# Antibody Fv variants against a phage head closure protein

The target is a phage head closure protein from Bacillota.

Target sequence: MRAADTVYFVVKGEDTYNDDTGCYESKEAVKTAASALVTDTGMERMNLLYGGINQKAKTIRLNSQYAEKFDYIEIDGQEYQVDMVRKYRHKMTIEVSGL

Starting antibody Fv, VH and VL, with residues numbered sequentially along each chain: VH: EVQLQQSGAELVKPGASVKLSCKASGYTSNDYLMYWVKQRPGQGPEWIGEIYPSDGDTKFNEKFKSKATLTVDKSSSTAYIQLSSLTSEDSAVYYCSSVFEDDETGDLKFYWGQGTTLTVSS VL: DVVMTQTPKFLLVSAGDRVTITCKASQSVYKGVAWYQQKPGQSPKLLIYYASTRHTGVPDRFTGSGYGTDFTFTISAVQAEDLAVYFCQQVNDDPFTFGGGTKLEIK

Computed backbone of the complex, before any changes:
Amino acid sequence: MRAADTVYFVVKGEDTYNDDTGCYESKEAVKTAASALVTDTGMERMNLLYGGINQKAKTIRLNSQYAEKFDYIEIDGQEYQVDMVRKYRHKMTIEVSGL
Amino acid sequence: EVQLQQSGAELVKPGASVKLSCKASGYTSNDYLMYWVKQRPGQGPEWIGEIYPSDGDTKFNEKFKSKATLTVDKSSSTAYIQLSSLTSEDSAVYYCSSVFEDDETGDLKFYWGQGTTLTVSS
Amino acid sequence: DVVMTQTPKFLLVSAGDRVTITCKASQSVYKGVAWYQQKPGQSPKLLIYYASTRHTGVPDRFTGSGYGTDFTFTISAVQAEDLAVYFCQQVNDDPFTFGGGTKLEIK
């Protein structure tokens, strides 16, 4: 049985122009940690989502809903795009694939 | 196999109330959600609200909060919608639709009743 | 709540024509869109799930695509039996809201 995993909900930083300096300044990405169960996506679910095998696919389950906006998810230093989010009662399931 | 059986067509006068039923069968647990939707001819469904049969918790479309009341009778596995202060705008087909999460795939499964036609006529 | 804006509201076409229906979500629903066919007097029938996956037994002429906010449903060569109301549903964020529907008629 896997221990509880940590995932990061990431909001991208934006470049903004600073009139005082005449330069663009990068806003740092904001990462928010959450405890989740992360598993490799099952074969049947992969077929439903992707029409075949996707070896970089992960399924993330939270016992509560993450309420803030985010752009992508980071797990163990790797970036994942979000393919599906399901919010149902007080639970949240996120289907992701590697970038 | 999940099945939803709805009550028969209703013809009512403006100003009255009506209670429509939706009997669920084939579920192995009470961890599912019951939706109610309103549908006029040629249009898509309009979400009215939802109820969890397990605890009776409800959530409503703000448009219908004063129009509709949702209840459940756990012993008969029957959900109810009561529509009050009826007008001709309430004439429509009303569907129940259950939402169930498949434990194996994690997919949401939607099952539909056959619909109940409500006609509000002076 | 996520608002699903479906266009067009009405289509009158000939058999063999290509039909395209769109749904736009008020916020990203990722791949979480289903498409239904509802023939007169019947309950809705699931055609497409997860934006592009055909439900079992659905003919190849029905296809779907999209991600995020813009979703497309296509009938490649319309047949007479395709007379129905078609609508989308987002299945991402409860309440799982619906598009307004497209009435398809065939001459």

Every structure and every binding outcome on this page comes from a structure prediction model; none has been measured.

## 1. VH Y52D

With Y52D, the predicted hold of the binder on the target is unchanged. Tyr52, in CDR-H2, packs against target Tyr88 and Arg89 in the parent sequence. Asp52 forms a salt bridge with Arg89 instead, while neighbouring VH Asp55 loses its own. VH Val99 now packs on Tyr88, and VL Tyr50 gains a hydrogen bond to target Arg86. One plausible reading is that the charge pairing with Arg89 simply changes hands. The parent sequence is kept.

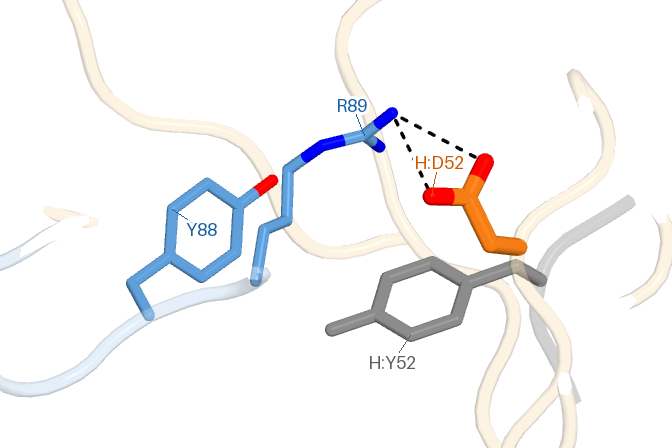
VH Y52D beside target Tyr88 and Arg89, with the old side chain in gray, the new one in orange and the target in blue. In every panel, a dashed line is a polar contact in that particular model; some don't hold up in repeat predictions, and the text doesn't count them.

## 2. VL D94G

The complex between the target and the D94G variant is predicted to bind less tightly than the parent sequence. Asp94 sits in CDR-L3, where it makes only slight contact with target Lys87. With glycine there, the model no longer places the residue reliably. As this is a single mutation, the loss belongs to it. Glycine removes a negative charge near a lysine, which may be part of the reason. The parent sequence stays as it was.

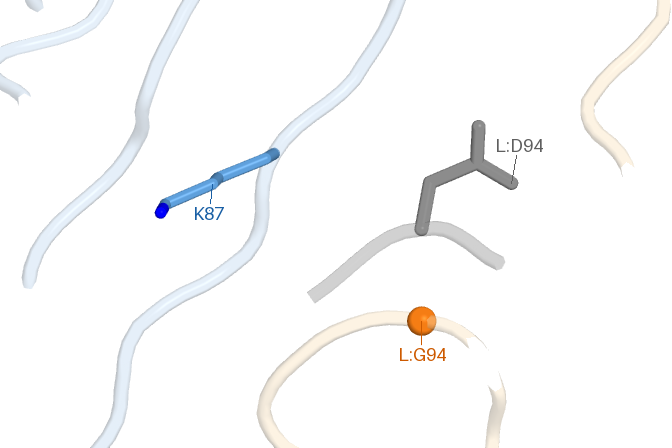
VL D94G near target Lys87.

## 3. VL N92D and VL D94E

With N92D and D94E in place, the target is predicted to be engaged as well as by the parent sequence. In CDR-L3, the Asn92 side chain hydrogen-bonds to the backbone of target Val85 and packs on that residue, and its backbone pairs with that of Lys87. Asp92 keeps only a light touch on Val85, and Glu94 finds no lasting partner. In CDR-H3, Glu101 gains a salt bridge with target Arg45 and a hydrogen bond to Tyr88, while Thr105 and Gly106 lose backbone hydrogen bonds. These gains may offset the losses. The parent sequence does not change.

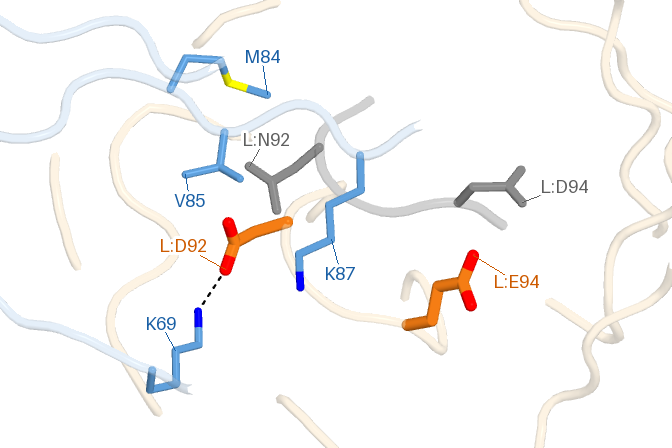
VL N92D and D94E with target Lys69, Met84, Val85 and Lys87.

## 4. VH L33F and VL D93S

Against the target, the variant carrying L33F and D93S is predicted to perform worse than the parent sequence. Leu33, in CDR-H1, packs on target Tyr88; Asp93, in CDR-L3, lies close to Lys87 with little contact. Neither replacement is placed with confidence, so the contacts cannot say which mutation is at fault. Serine does take away a negative charge near Lys87, which may contribute. The parent sequence is retained.

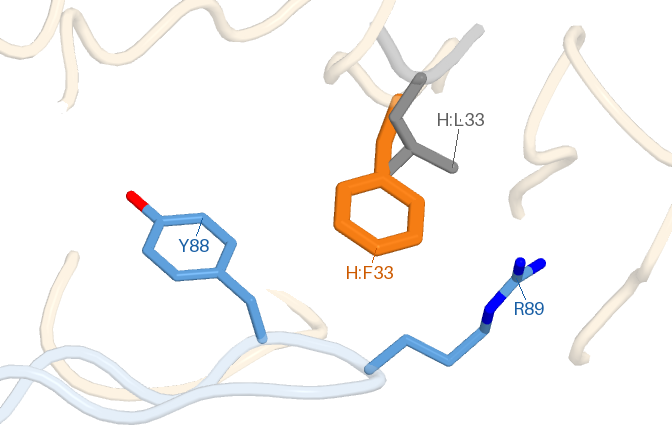
VH L33F near target Tyr88 and Arg89.

## 5. VH Y52W and VL D93R

Predicted outcome of Y52W with D93R: the complex with the target is destabilized. Tyr52 of CDR-H2 starts out packed on target Tyr88 and Arg89, and Asp93 of CDR-L3 grazes Lys87. The model settles on no dependable position for Trp52 or Arg93. An arginine facing Lys87 would bring two positive charges together, a possible cost, but the pair leaves the effect of tryptophan unresolved. The parent sequence carries on unchanged.

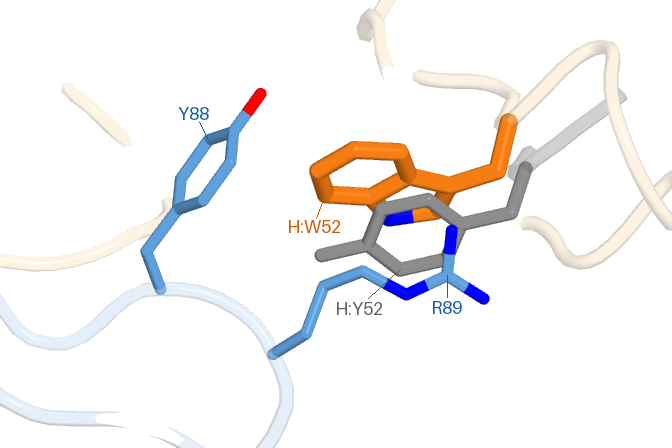
VH Y52W near target Tyr88 and Arg89.

## 6. VH L33M and VH D55Q

The variant with L33M and D55Q is predicted to show far weaker binding than the parent sequence. Leu33 packs on target Tyr88 from CDR-H1, and Asp55 in CDR-H2 holds Arg89 through a salt bridge. The variant's interface is not modelled reliably. Glutamine is uncharged and cannot keep that salt bridge, a likely contributor; in the Y52D variant, another aspartate took over the pairing. The share owed to methionine is unknown. The parent sequence remains.

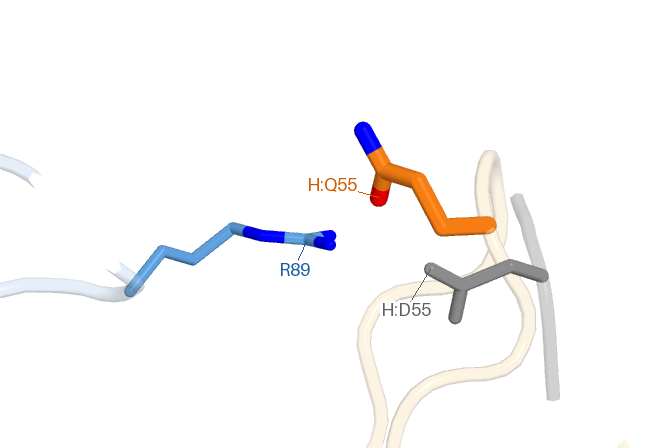
VH D55Q near target Arg89, with the variant laid onto the earlier design's pose.

## 7. VH D55N and VL Y50W

With D55N and Y50W, the predicted hold of the binder on the target loosens greatly. Asp55 again gives up its salt bridge with target Arg89, this time to a neutral asparagine. In CDR-L2, Tyr50 packs on target Leu48, Leu49 and Met84, and tryptophan puts a bulkier ring in that space. Neither new residue has a trustworthy placement. The lost charge and the added bulk are both reasonable suspects, and nothing here separates them. The parent sequence stands.

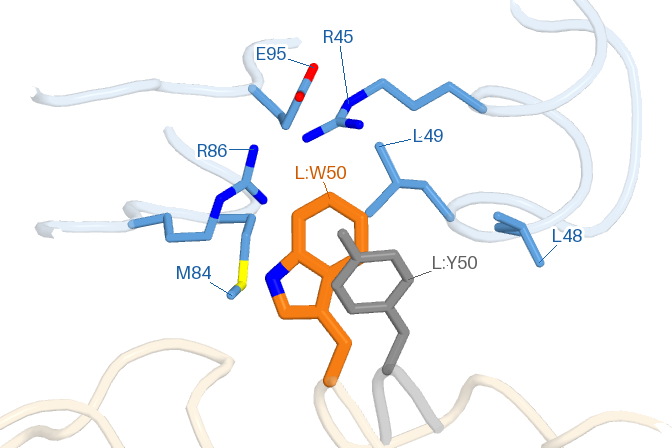
VL Y50W near target Arg45, Leu48, Leu49, Met84, Arg86 and Glu95, with the variant laid onto the earlier design's pose.

## 8. VL D94F and VL F96S

The complex between the target and the variant with D94F and F96S is predicted to bind far less tightly than the parent sequence. Both positions are in CDR-L3. Asp94 lightly touches target Lys87, and Phe96 packs on Tyr88. The model gives no reliable contacts for either replacement. Serine is too small and polar to replace an aromatic ring against Tyr88, and phenylalanine brings no charge to Lys87. Either change could matter. The parent sequence is not replaced.

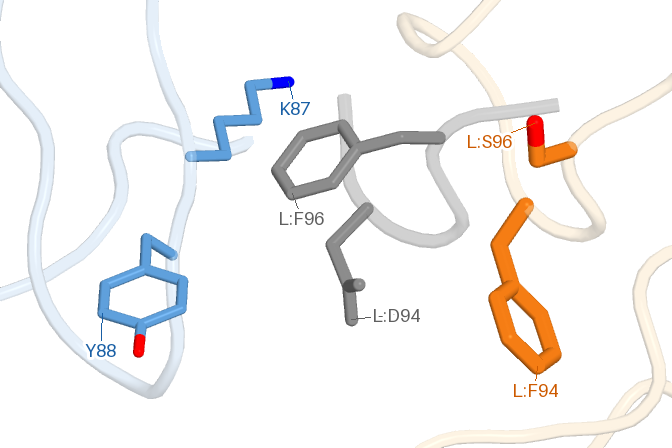
VL F96S and D94F near target Lys87 and Tyr88, with the variant laid onto the earlier design's pose.

## 9. VH L33K and VL N92M

With L33K and N92M in place, the target is predicted to be engaged far better than by the parent sequence. Leu33 had packed on target Tyr88, whereas Lys33 makes no steady contact. Asn92 gives up its hydrogen bonds to Val85 and Lys87, and Met92 packs on Met84 and Val85, where a nonpolar side chain is a natural fit. Elsewhere, VH Asp57 gains a salt bridge with Arg89 and VL Tyr50 a hydrogen bond to Arg86. The two mutations cannot be credited separately. This variant becomes the parent sequence.

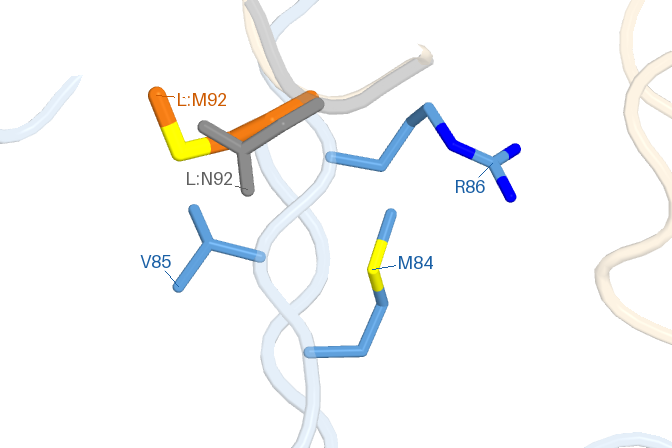
VL N92M near target Met84, Val85 and Arg86.

## 10. VH E101V and VL M92T

Against the target, the variant with E101V and M92T is predicted to perform better than the parent sequence. Glu101, in CDR-H3, hydrogen-bonds to and packs on target Tyr88; Val101 packs on Arg86 instead. Thr92 only brushes Met84 and Val85, where methionine had packed. VH Ser54 gains a hydrogen bond to Arg89, but VH Leu108 and VL Val91 lose contacts with Arg86. The contacts do not clearly explain the gain, nor which mutation brings it. Both are carried forward in the new parent sequence.

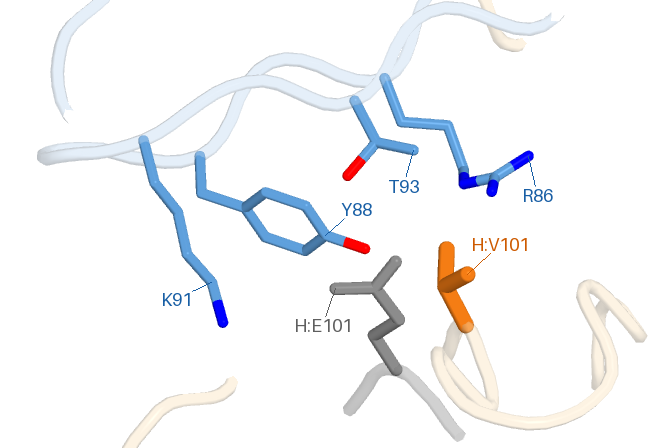
VH E101V near target Arg86, Tyr88, Lys91 and Thr93.

## 11. VL G32S and VL Y50E

Predicted outcome of G32S with Y50E: the complex with the target is strongly destabilized. Gly32, in CDR-L1, has a faint contact with target Met84. Tyr50 does more, packing on Leu48, Leu49 and Met84 and hydrogen-bonding to Arg86. Neither new side chain is confidently positioned. Glutamate would put a charge against a largely nonpolar patch, which is a likely problem, though the serine was not tested alone. The parent sequence stays in place.

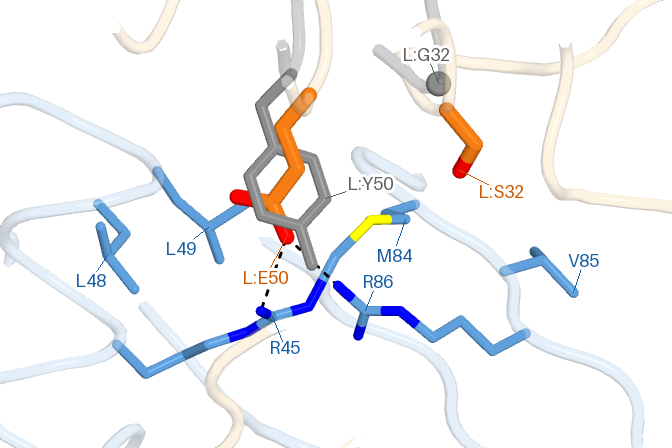
VL Y50E and G32S near target Arg45, Leu48, Leu49, Met84, Val85 and Arg86.

## 12. VH E104R and VL Y30F

The variant with E104R and Y30F is predicted to show weaker binding than the parent sequence. In CDR-H3, residue 104 keeps its backbone hydrogen bond to target Arg45 after the change. In CDR-L1, Phe30 still packs on Val82, Asp83 and Val85, and adds Phe70. The listed contacts therefore survive and do not account for the loss. Placing an arginine close to Arg45 may be unfavourable because the charges are alike. The parent sequence is kept.

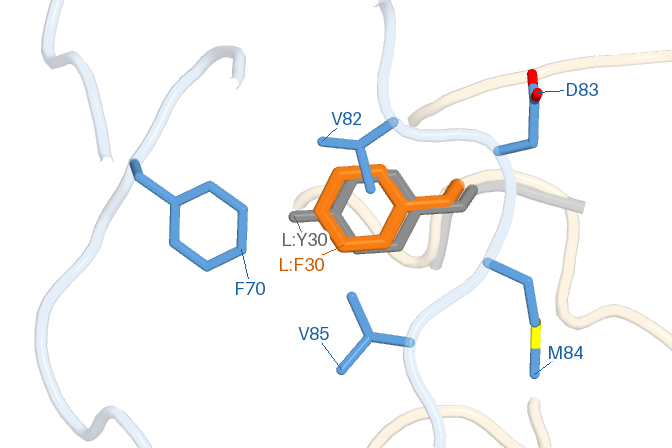
VL Y30F near target Phe70, Val82, Asp83, Met84 and Val85.

## 13. VH V101Y and VH D107T

With V101Y and D107T, the predicted hold of the binder on the target loosens greatly. Both residues are in CDR-H3. Val101 packs on target Arg86, while Tyr101 reaches Tyr88 and Lys91. Asp107 packs on Leu48, but Thr107 barely meets Arg45 and Arg86. The whole pose shifts: Asp103 and Glu104 lose backbone hydrogen bonds to Arg45, and Thr105 leaves Glu44. The bulk of tyrosine may help displace the loop, but the threonine could contribute too. The parent sequence holds.

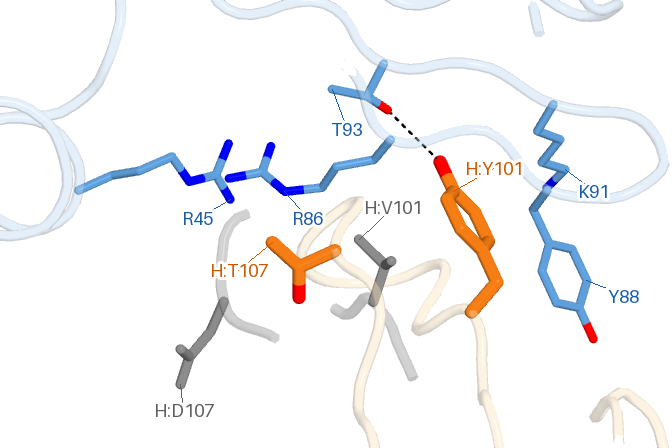
VH V101Y and D107T near target Arg45, Arg86, Tyr88, Lys91 and Thr93, with the old binder laid onto the new pose.

## 14. VH D103S and VL T92N

The complex between the target and the variant with D103S and T92N is predicted to bind far less tightly than the parent sequence. Asp103, in CDR-H3, forms a salt bridge with target Arg61, and its backbone hydrogen-bonds to Arg45 and Arg61. Thr92, in CDR-L3, makes only marginal contact with Met84 and Val85. The variant yields no dependable interface. Serine has no charge to pair with Arg61, which makes D103S the more obvious suspect but not a proven one. The parent sequence is unchanged.

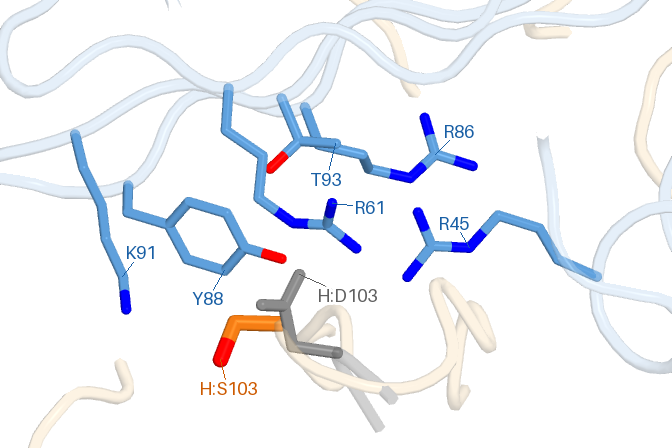
VH D103S near target Arg45, Arg61, Arg86, Tyr88, Lys91 and Thr93.

## 15. VH V101S

With V101S in place, the target is predicted to be engaged better than by the parent sequence. Val101 packs on target Arg86; Ser101 turns to Tyr88. Nearby, VH Asp103 now packs on Tyr88 and Thr93 and hydrogen-bonds to Thr93, while VL Tyr67 no longer packs on Val82. The gain belongs to this single mutation. A smaller, more polar residue may let Asp103 settle closer to the target. The variant is the new parent sequence.

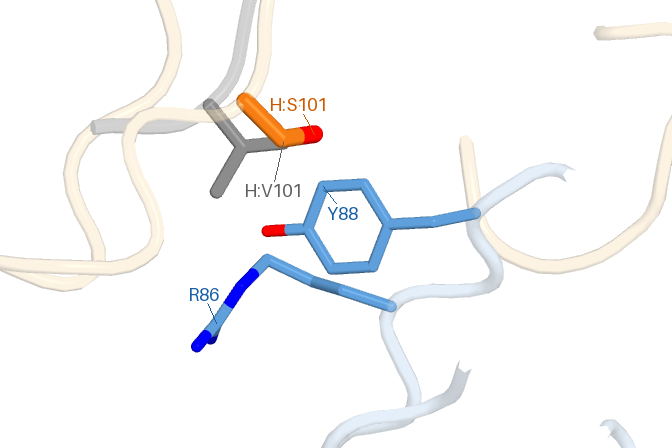
VH V101S near target Arg86 and Tyr88.

## 16. VH F100Y and VH S101V

Against the target, the variant with F100Y and S101V is predicted to perform worse than the parent sequence. Residue 100, in CDR-H3, has no steady target contact as either phenylalanine or tyrosine. Val101 returns to packing on target Arg86, and Asp103 loses its salt bridge with Arg86 and its packing on Tyr88 and Thr93. S101V undoes the previous mutation, so some loss is expected from it alone; any effect of F100Y is hidden. The parent sequence keeps its serine.

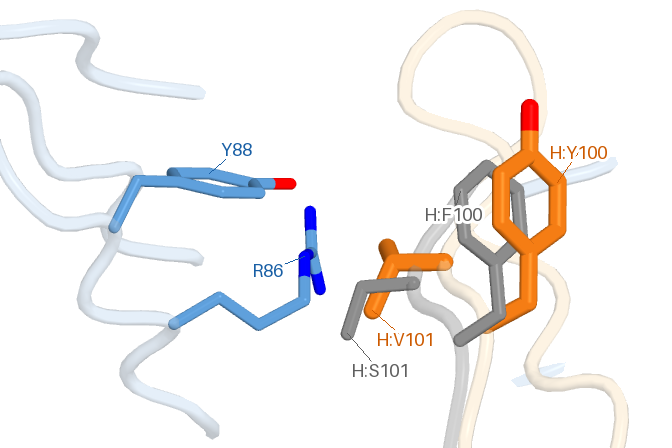
VH S101V and F100Y near target Arg86 and Tyr88.

## 17. VH Y52M and VL K31R

Predicted outcome of Y52M with K31R: the complex with the target is strongly destabilized. Tyr52 packs on target Arg89. Lys31, in CDR-L1, packs on Leu49, uses its side chain to hydrogen-bond to the backbone there, and pairs backbone to backbone with Asp83. Neither replacement is placed reliably. Arginine keeps the positive charge, so charge loss at that position cannot be the reason; its larger size, or methionine's lack of an aromatic ring, might be. The parent sequence remains.

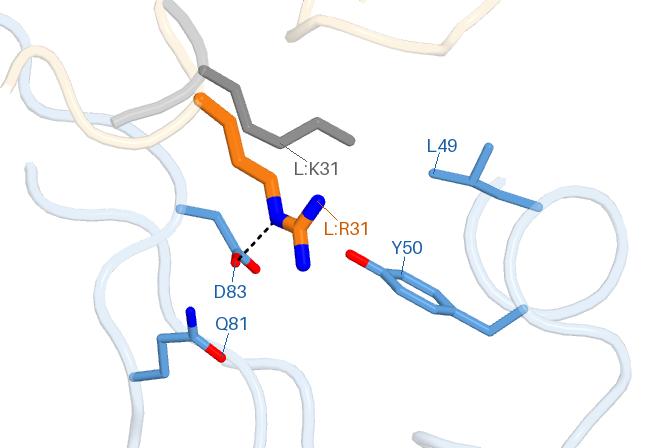
VL K31R near target Leu49, Tyr50, Gln81 and Asp83.

## 18. VH L108H

The L108H variant is predicted to show weaker binding than the parent sequence. Leu108, in CDR-H3, has only a slight contact with target Arg86. His108 does more by itself, packing on Arg86 and Tyr88 and hydrogen-bonding to the backbone of Lys87, and VH Asp102 gains a salt bridge with Lys91. However, Ser101 leaves Tyr88, and Asp103 loses its backbone hydrogen bonds to Arg45 and Arg61. The larger, polar ring may disturb its neighbours more than it helps. The parent sequence is retained.

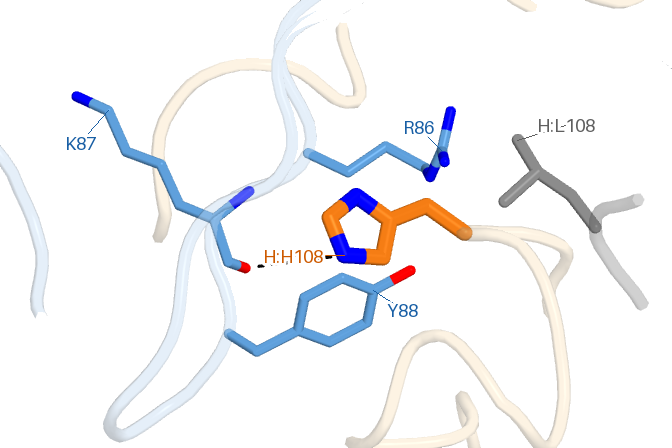
VH L108H near target Arg86, Lys87 and Tyr88, with the old binder laid onto the new pose.

## Best design

The best design is the V101S variant, which differs from the starting design by VH L33K, VH E101S and VL N92T. It is predicted to bind far more strongly than the start, with a confidently modelled interface.

Final sequence, VH and VL: VH: EVQLQQSGAELVKPGASVKLSCKASGYTSNDYKMYWVKQRPGQGPEWIGEIYPSDGDTKFNEKFKSKATLTVDKSSSTAYIQLSSLTSEDSAVYYCSSVFSDDETGDLKFYWGQGTTLTVSS VL: DVVMTQTPKFLLVSAGDRVTITCKASQSVYKGVAWYQQKPGQSPKLLIYYASTRHTGVPDRFTGSGYGTDFTFTISAVQAEDLAVYFCQQVTDDPFTFGGGTKLEIK

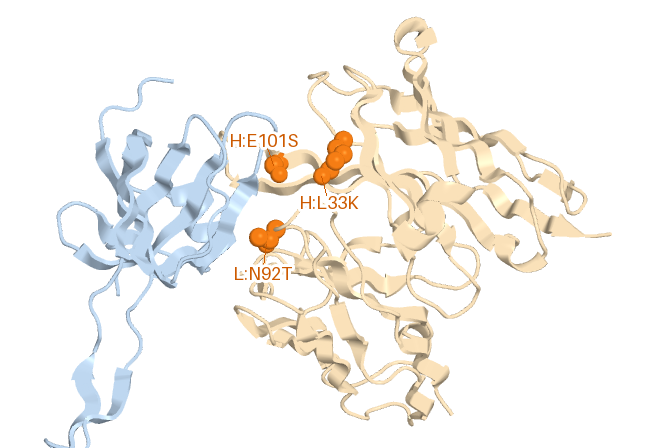
The whole final complex, with the target in pale blue, the binder in pale orange and the side chains that differ from the start as orange spheres.

## What this target wants from a binder

The predictions favor acidic VH side chains facing the target's arginines. In the final model, Asp55 and Asp57 pair with Arg89, and Asp103 pairs with Arg61 and Arg86. Neutral replacements at 55 and 103 all accompany large predicted losses, though always alongside a second mutation. At VH 52, tyrosine or aspartate is tolerated, while tryptophan and methionine appear only in pairs that are predicted to lose ground.

VH 101 favors a small residue: serine is predicted to beat valine in a direct comparison, and tyrosine falls in a losing pair. Leucine is favored over histidine at VH 108, a reminder that new contacts at one residue can cost more at its neighbours.

On VL, Tyr50 suits the nonpolar patch of Leu48, Leu49 and Met84, and both tryptophan and glutamate there come with large predicted losses, again in pairs. Tyr30 and Lys31 also look worth keeping, although their replacements were tested only in pairs. Near Lys87, an acid is the safer choice at VL 93 and 94; only the loss from D94G is isolated.

VH 33 and VL 92 are less clear. Lysine and threonine sit there in the best design with little or no target contact, so their benefit is not explained by what they touch. What to avoid, on these predictions, is neutralizing the acids that face arginine and crowding the CDR-H3 loop around Asp103. Adding positive charge near Lys87 or Arg45 also looks risky, though it was tried only in pairs.